# Fitting a nanobody around a leucine on a DUF2249 protein

A leucine sits on a helical stretch of the target, a DUF2249 domain-containing protein from Actinomycetes, and all three binding loops (CDRs) of the starting nanobody converged on it. The structures and binding effects described here were computed, not measured.

Target sequence: MKNLSILRRNTVMSLPISEKKGGCGCGHHNETPTLDARDLSPAIRHGAILGAIGQLQSGSSMDLIAPHNPLPLLEQVYELFGASVEITYVSEDPWTLNFAKS

Starting nanobody: EVQLVESGGGLVQPGGSLRLSCAASDYSISYFAMGWYRQAPGKGREFVAAILRGGITLYADSVKGRFTISRDNSKNTVYLQMNSLRAEDTAVYYCAAERERGEYVAYWGQGTQVTVSS

The two are predicted to dock like this:
């Protein structure tokens, strides 16, 4: 069984707009970066999401807001990144998932 | 057209176990990500568990460690083993099949009732 529940599901904040602007260039804000895929064209949605996950540094995470439970996308994530990316469901209305690079 | 029929629901005491089955017809389940969802009275439908085509399983936090999804492709059937049941698990449980065609297409069963009550 995958240890998806072990990922720290602390106060991850999903915003209705795409990404919250940081207060400075040093990245000291407390919010997890969020990609709102509901605003992306279906033609580019999977590629954009996979690209964002791929750019995560070890120890970093991001949230994804999706229009539906994105099981087909999750199959691609496991194919590309395997155990290096941990997936946690944050909420279902809207569908929000956390991806954490180990 | 995929037809999904759930069975195995019933009345059980807290701490008990049930195994749900979802038998599929018309298409092999090996072509789908298969999932279980549930809906309690007065609430929206919520995700419970999924098994991807590659065999990887995913769970909602509320059921991790207690529920296990599995499939038997030779019987074209998906299972949900539910252990350590709690009153909050009371709901109608639905089997779902999702394929990548059209991005997020799903097929639903009619549901099976699970009631956890002393």

Numbering runs sequentially along each chain, not by an antibody scheme. That leucine, target Leu71, touched the binder's Ala33 in CDR1, Ala50 and Leu52 in CDR2, and Glu98 in CDR3.

## The helical face and the CDR3 rim

The first candidate, L58F in CDR2, left the predicted stability of the complex about unchanged. Binder Leu58 rested against target Leu74 and Tyr89. Phenylalanine kept both and reached Ile87, but the extra hydrophobic contact brought no clear benefit.

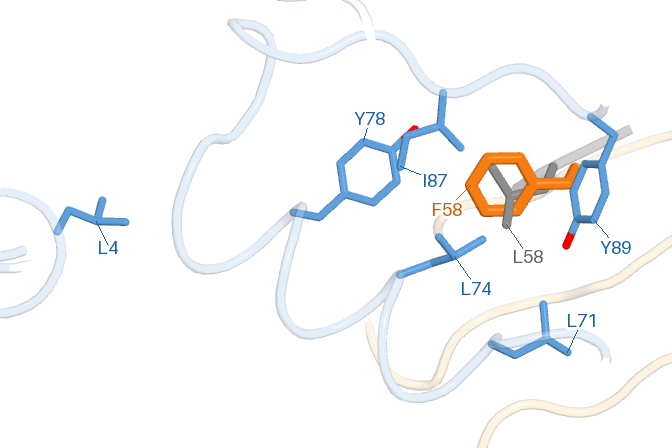
L58F, with the old side chain gray, the new one orange, and target residues including Leu74, Ile87 and Tyr89 blue. Throughout, dashed lines are the polar contacts of just the one model drawn; the description keeps to bonds found in a majority of the models.

L52H, also in CDR2, was predicted to be unfavorable. Binder Leu52 nestled among target Leu71, Leu74, Glu75 and Tyr78, whereas the histidine variant could not be placed reliably. A polar ring probably suited this largely greasy patch poorly.

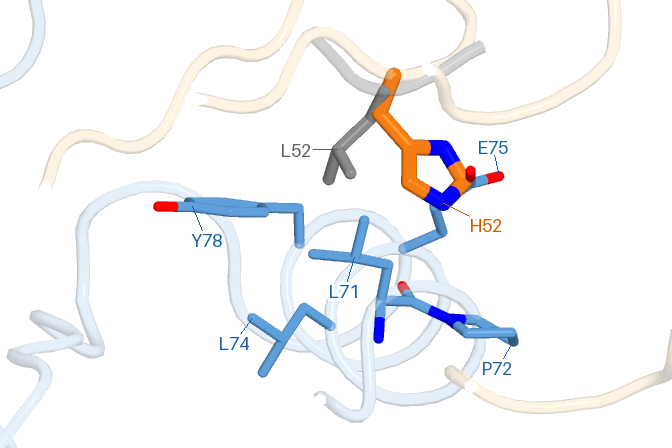
L52H laid onto the earlier pose, beside target Leu71, Leu74, Glu75 and Tyr78.

Under E103S, in CDR3, the modelled interaction was essentially unaffected. Binder Glu103 had formed a salt bridge with target Arg45, while serine only grazed target Pro72. The bridge seemed dispensable, and the starting nanobody remained the working design.

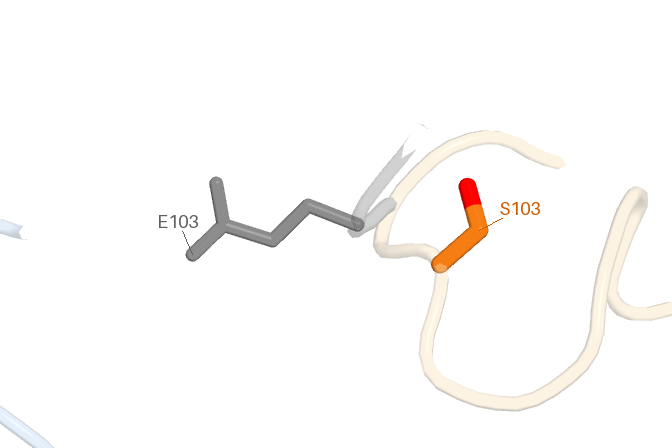
E103S, with the old binder laid onto the new pose.

With R53W in CDR2, the working design remained the better predicted binder. Binder Arg53 held target Glu75 through packing, a backbone hydrogen bond and a salt bridge. Tryptophan, bulky and uncharged, gave no dependable model of the complex.

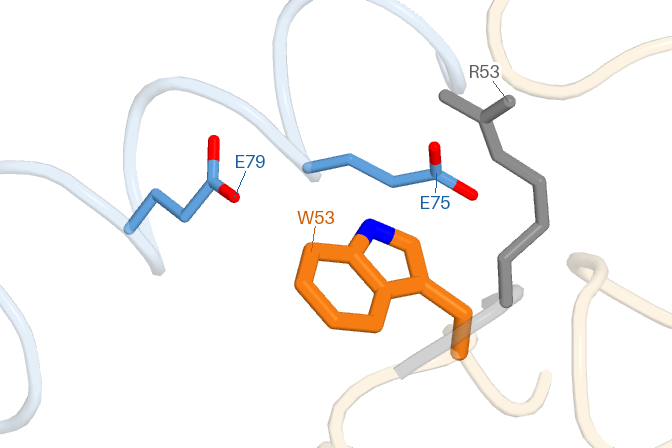
R53W near target Glu75 and Glu79.

L52G with E103S underperformed the working design in the predictions, and no clear binding arrangement emerged. Since E103S alone had been neutral, the likely cause was removing the binder leucine that lay against the target's helical face.

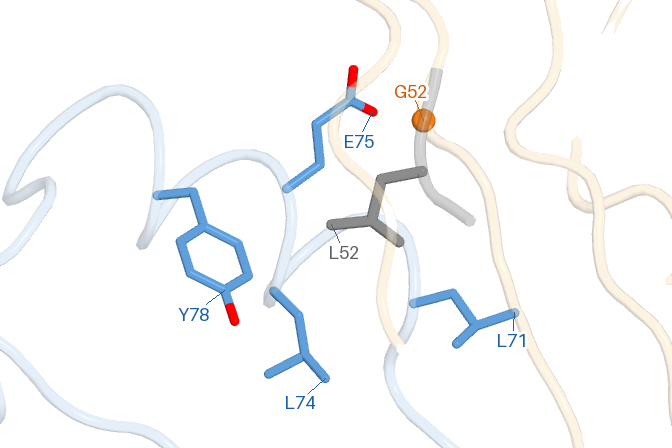
L52G among target Leu71, Leu74, Glu75 and Tyr78.

L52W was predicted to destabilize the complex. Its placement was uncertain, but tryptophan may have been too large for the space leucine occupied between target Leu71 and Tyr78. Hydrophobicity alone was apparently not enough.

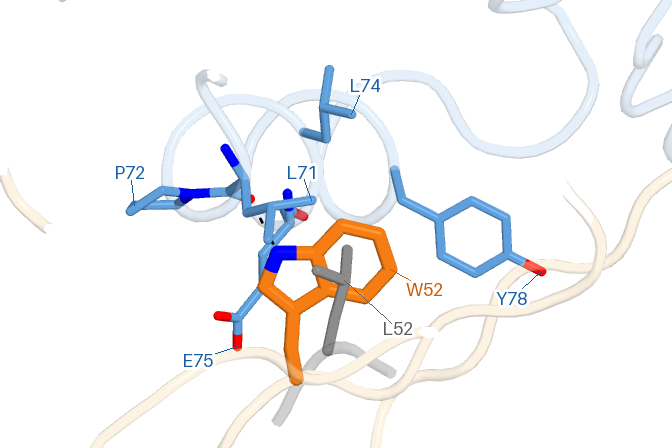
L52W among target Leu71, Pro72, Leu74, Glu75 and Tyr78.

The CDR3 pair E100D and E103S had little computed effect. Binder position 100 lost its faint touch on target Pro72, and the bridge to target Arg45 disappeared. Binder Tyr104 gained a hydrogen bond to target His46, while Leu52 slipped off target Tyr78, so gains and losses may have cancelled.

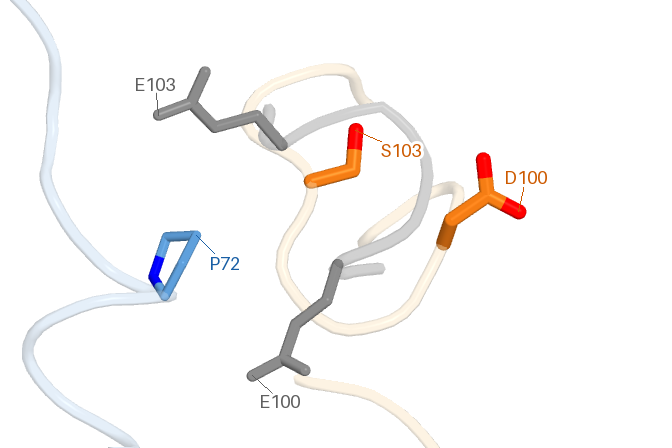
E100D and E103S near target Pro72, with the old binder laid onto the new pose.

Under R53K, predicted binding stayed about level. Lysine kept the backbone hydrogen bond and packing with target Glu75 but lost the salt bridge. Set beside the tryptophan result, this suggested that a slender, positive side chain mattered more than the bridge itself.

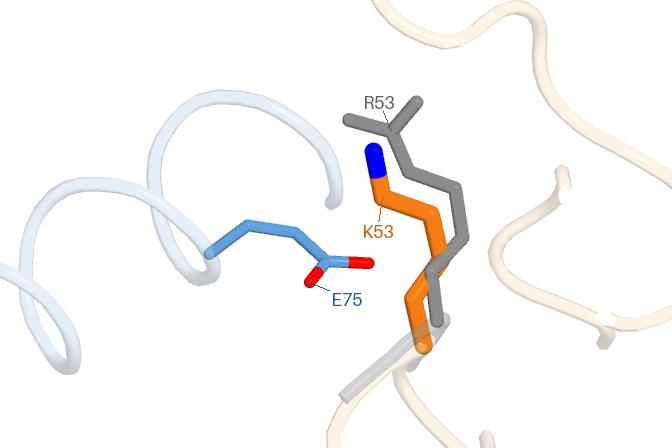
R53K beside target Glu75.

## CDR2 beside target Tyr78 and the strand

Faced with L58K, the working design was still the better predicted binder. The variant found no convincing fit, plausibly because lysine brought a charge to where leucine had covered target Leu74 and Tyr89. Burying a charge without a partner is usually costly.

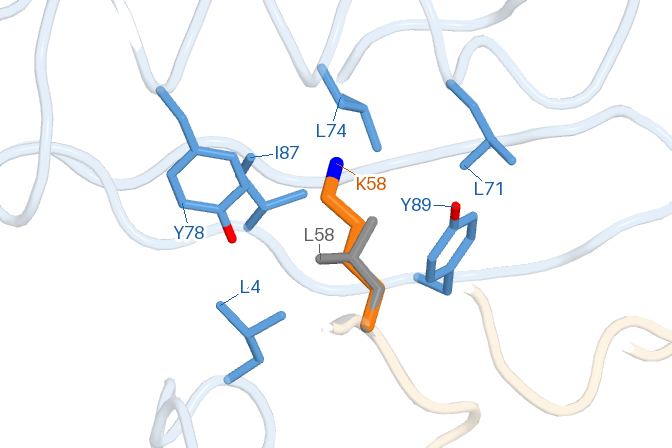
L58K laid onto the earlier pose, near target Leu74, Ile87 and Tyr89.

I56Q, in CDR2, outperformed the working design in predicted binding and was carried forward. Glutamine lay against target Tyr78 as isoleucine had, and its amide may have suited a partly exposed position better. Elsewhere, binder Leu58 gained target Ile87, while binder Glu98 left target Leu71 and approached the like-charged Glu75.

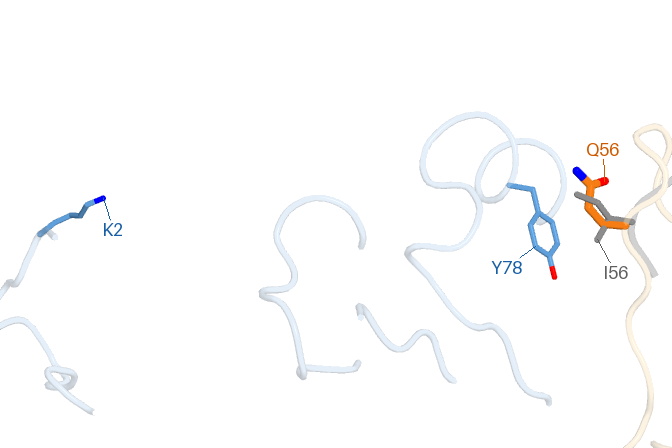
I56Q with target Lys2 and Tyr78.

L58F, now on the Gln56 background, was predicted to destabilize the complex severely. Binder Leu58 here contacted target Leu74, Tyr78 and Ile87, and the phenylalanine variant had no trustworthy placement. The adjusted packing perhaps left no room for a ring that had earlier been tolerated.

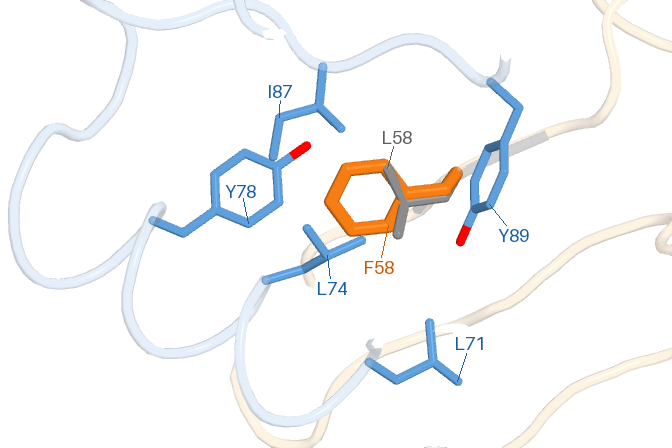
L58F laid onto the earlier pose, near target Leu74, Tyr78 and Ile87.

L52F with L58T was computed to be strongly unfavorable, and its binding geometry was unresolved. Both binder leucines had touched target Leu74 and Tyr78. Enlarging one while making the other small and polar probably spoiled that shared surface, though neither mutation could be singled out.

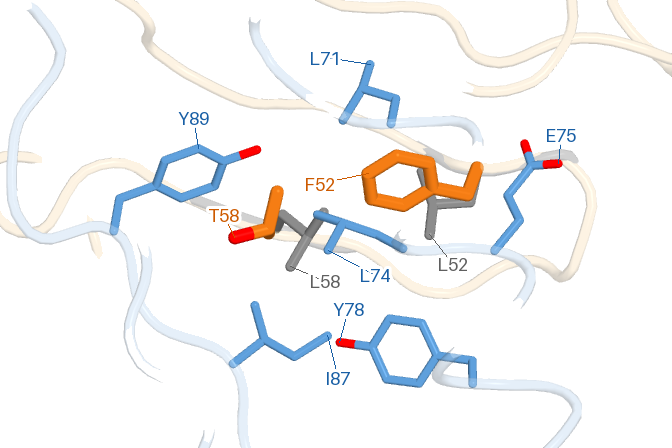
L52F and L58T laid onto the earlier pose, near target Leu71, Leu74, Tyr78 and Ile87.

Under L58P, the modelled interaction was heavily disfavored, with no reliable structure to inspect. Proline lacks leucine's reach toward target Leu74 and Ile87, and may also have distorted the binder's backbone.

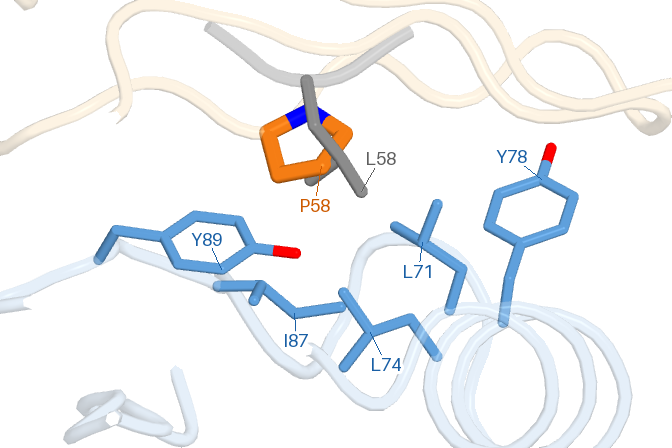
L58P facing target Leu74, Tyr78, Ile87 and Tyr89.

## CDR3 and the loop at target His68

With Y104H in CDR3, the working design was outperformed as a predicted binder, and histidine was kept. Tyrosine had spread across target His68, Asn69, Pro70 and Pro72, whereas histidine touched only His68. Binder Glu98 also no longer sat close to target Glu75, so reduced repulsion may have outweighed the lost packing.

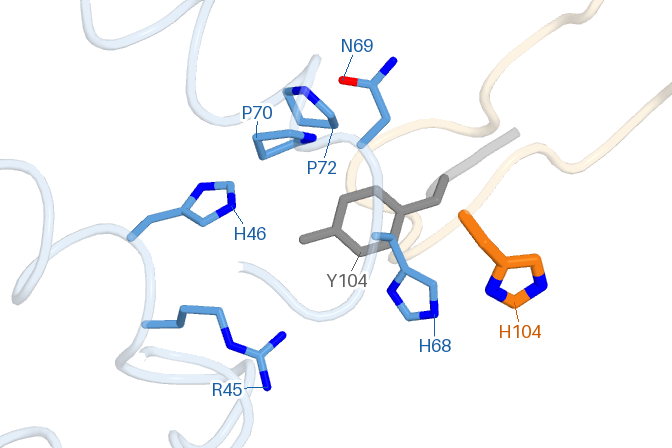
Y104H with target His68, Asn69, Pro70 and Pro72.

E98D, in the same loop, beat the working design in the predictions and was adopted. Glutamate had pressed on target Leu71, while the shorter aspartate merely brushed Asn69, Leu71 and Pro72. Drawing a charge back from a hydrophobic surface plausibly helped, even though binder Leu58 lost target Leu74.

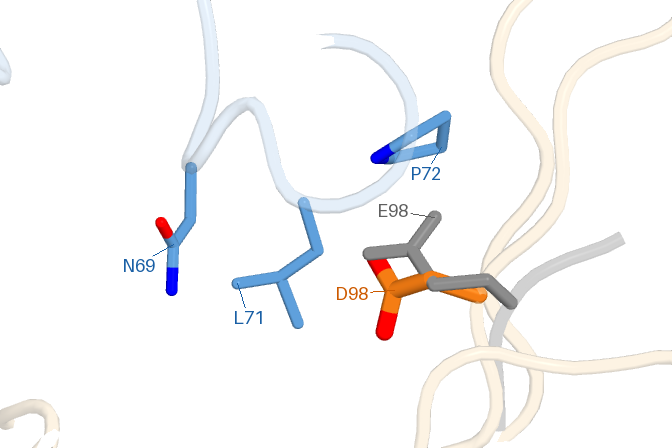
E98D beside target Asn69, Leu71 and Pro72.

## Around target Leu71 and Pro72

L52N was predicted to destabilize the complex greatly. Leucine's contacts with target Leu71, Leu74, Glu75 and Tyr78 gave way to an uncertain arrangement. Asparagine is similarly branched but polar, which suggested that the patch needed greasiness as well as shape.

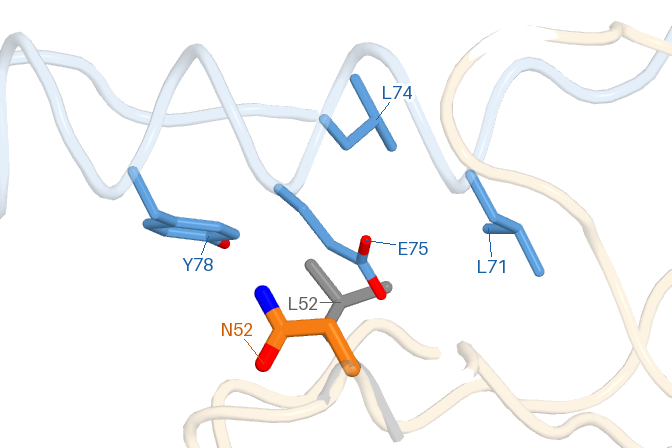
L52N laid onto the earlier pose, among target Leu71, Leu74, Glu75 and Tyr78.

E100N was strongly unfavorable for predicted binding. By now binder Glu100 made a hydrogen bond to target His46 and leaned on Pro72. The shorter, neutral asparagine kept only the Pro72 contact. The lost bond or charge may have mattered, as the earlier, tolerated aspartate had kept the charge and had no such bond to lose.

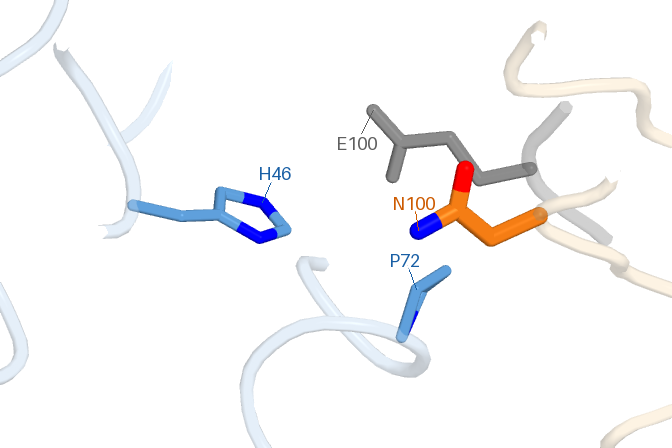
E100N near target His46 and Pro72, with the old binder laid onto the new pose.

Under A33R in CDR1 together with G54M in CDR2, the modelled interaction was favored, and both entered the working design. Alanine had touched only target Leu71, but arginine extended across Pro72 and Glu75 too, forming a salt bridge with the latter. Binder position 54 made no lasting contact before or after. Arginine was thus the likelier contributor, though neither mutation was tested alone.

Meanwhile, binder Leu58 regained target Leu74 and Tyr89, and binder Tyr37 lost target Trp95. Binder Glu100 let go of target His46 and Pro72, so its hydrogen bond was apparently not always needed.

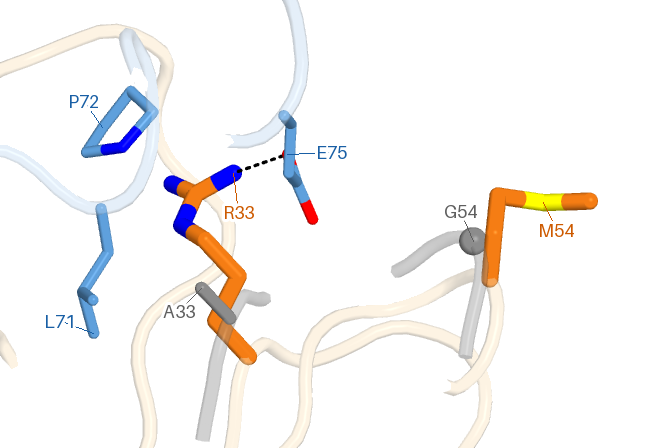
A33R and G54M with target Leu71, Pro72 and Glu75.

Against E103K, the working design remained the better predicted binder. Binder Glu103 now rested on target His68, whereas lysine made no stable contact, although binder Leu58 picked up target Tyr78. The lost packing or the reversed charge could have been responsible.

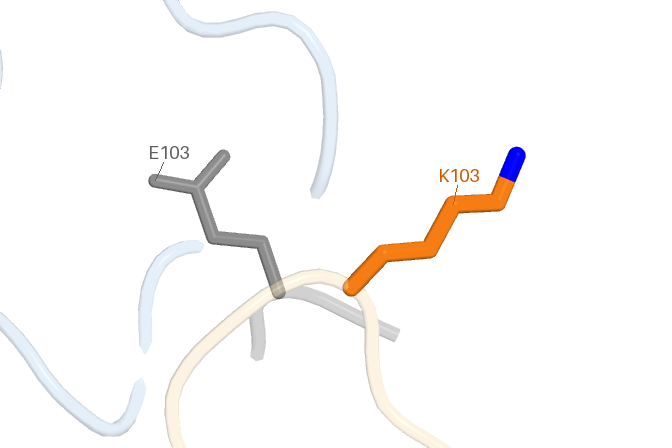
E103K, with the old binder laid onto the new pose.

## The whole interface

The best design carried A33R, G54M, I56Q, E98D and Y104H. It was predicted to bind far better than the starting nanobody, with a confidently modelled interface.

Final sequence: EVQLVESGGGLVQPGGSLRLSCAASDYSISYFRMGWYRQAPGKGREFVAAILRMGQTLYADSVKGRFTISRDNSKNTVYLQMNSLRAEDTAVYYCAADRERGEHVAYWGQGTQVTVSS

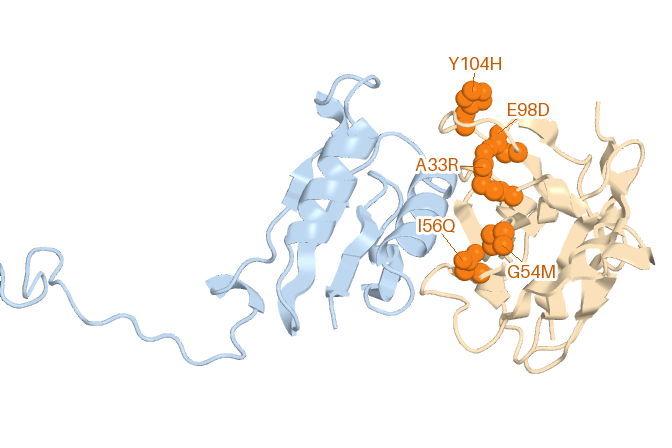
The final complex, with the target pale blue, the binder pale orange and the mutated side chains as orange spheres.

The predictions favored a hydrophobic center of closely fitted leucines: binder Leu52 against target Leu71, Leu74 and Tyr78, and binder Leu58 against target Leu74, Ile87 and Tyr89. The binder's framework added contacts that no mutation tested, with Phe47 on target Tyr89 and Trp95, and Tyr37 hydrogen-bonded to target Asn69.

Around that center, they favored long, positive side chains at binder positions 33 and 53 facing target Glu75, and glutamine at 56 beside target Tyr78. In CDR3, they preferred the smaller Asp98 and His104, with an acidic residue kept at 100.

They argued against replacing binder Leu52 with anything tiny, polar or aromatic, against lysine or proline at 58, and against phenylalanine there once Gln56 was present. Tryptophan at 53, asparagine at 100 and lysine at 103 were also disfavored.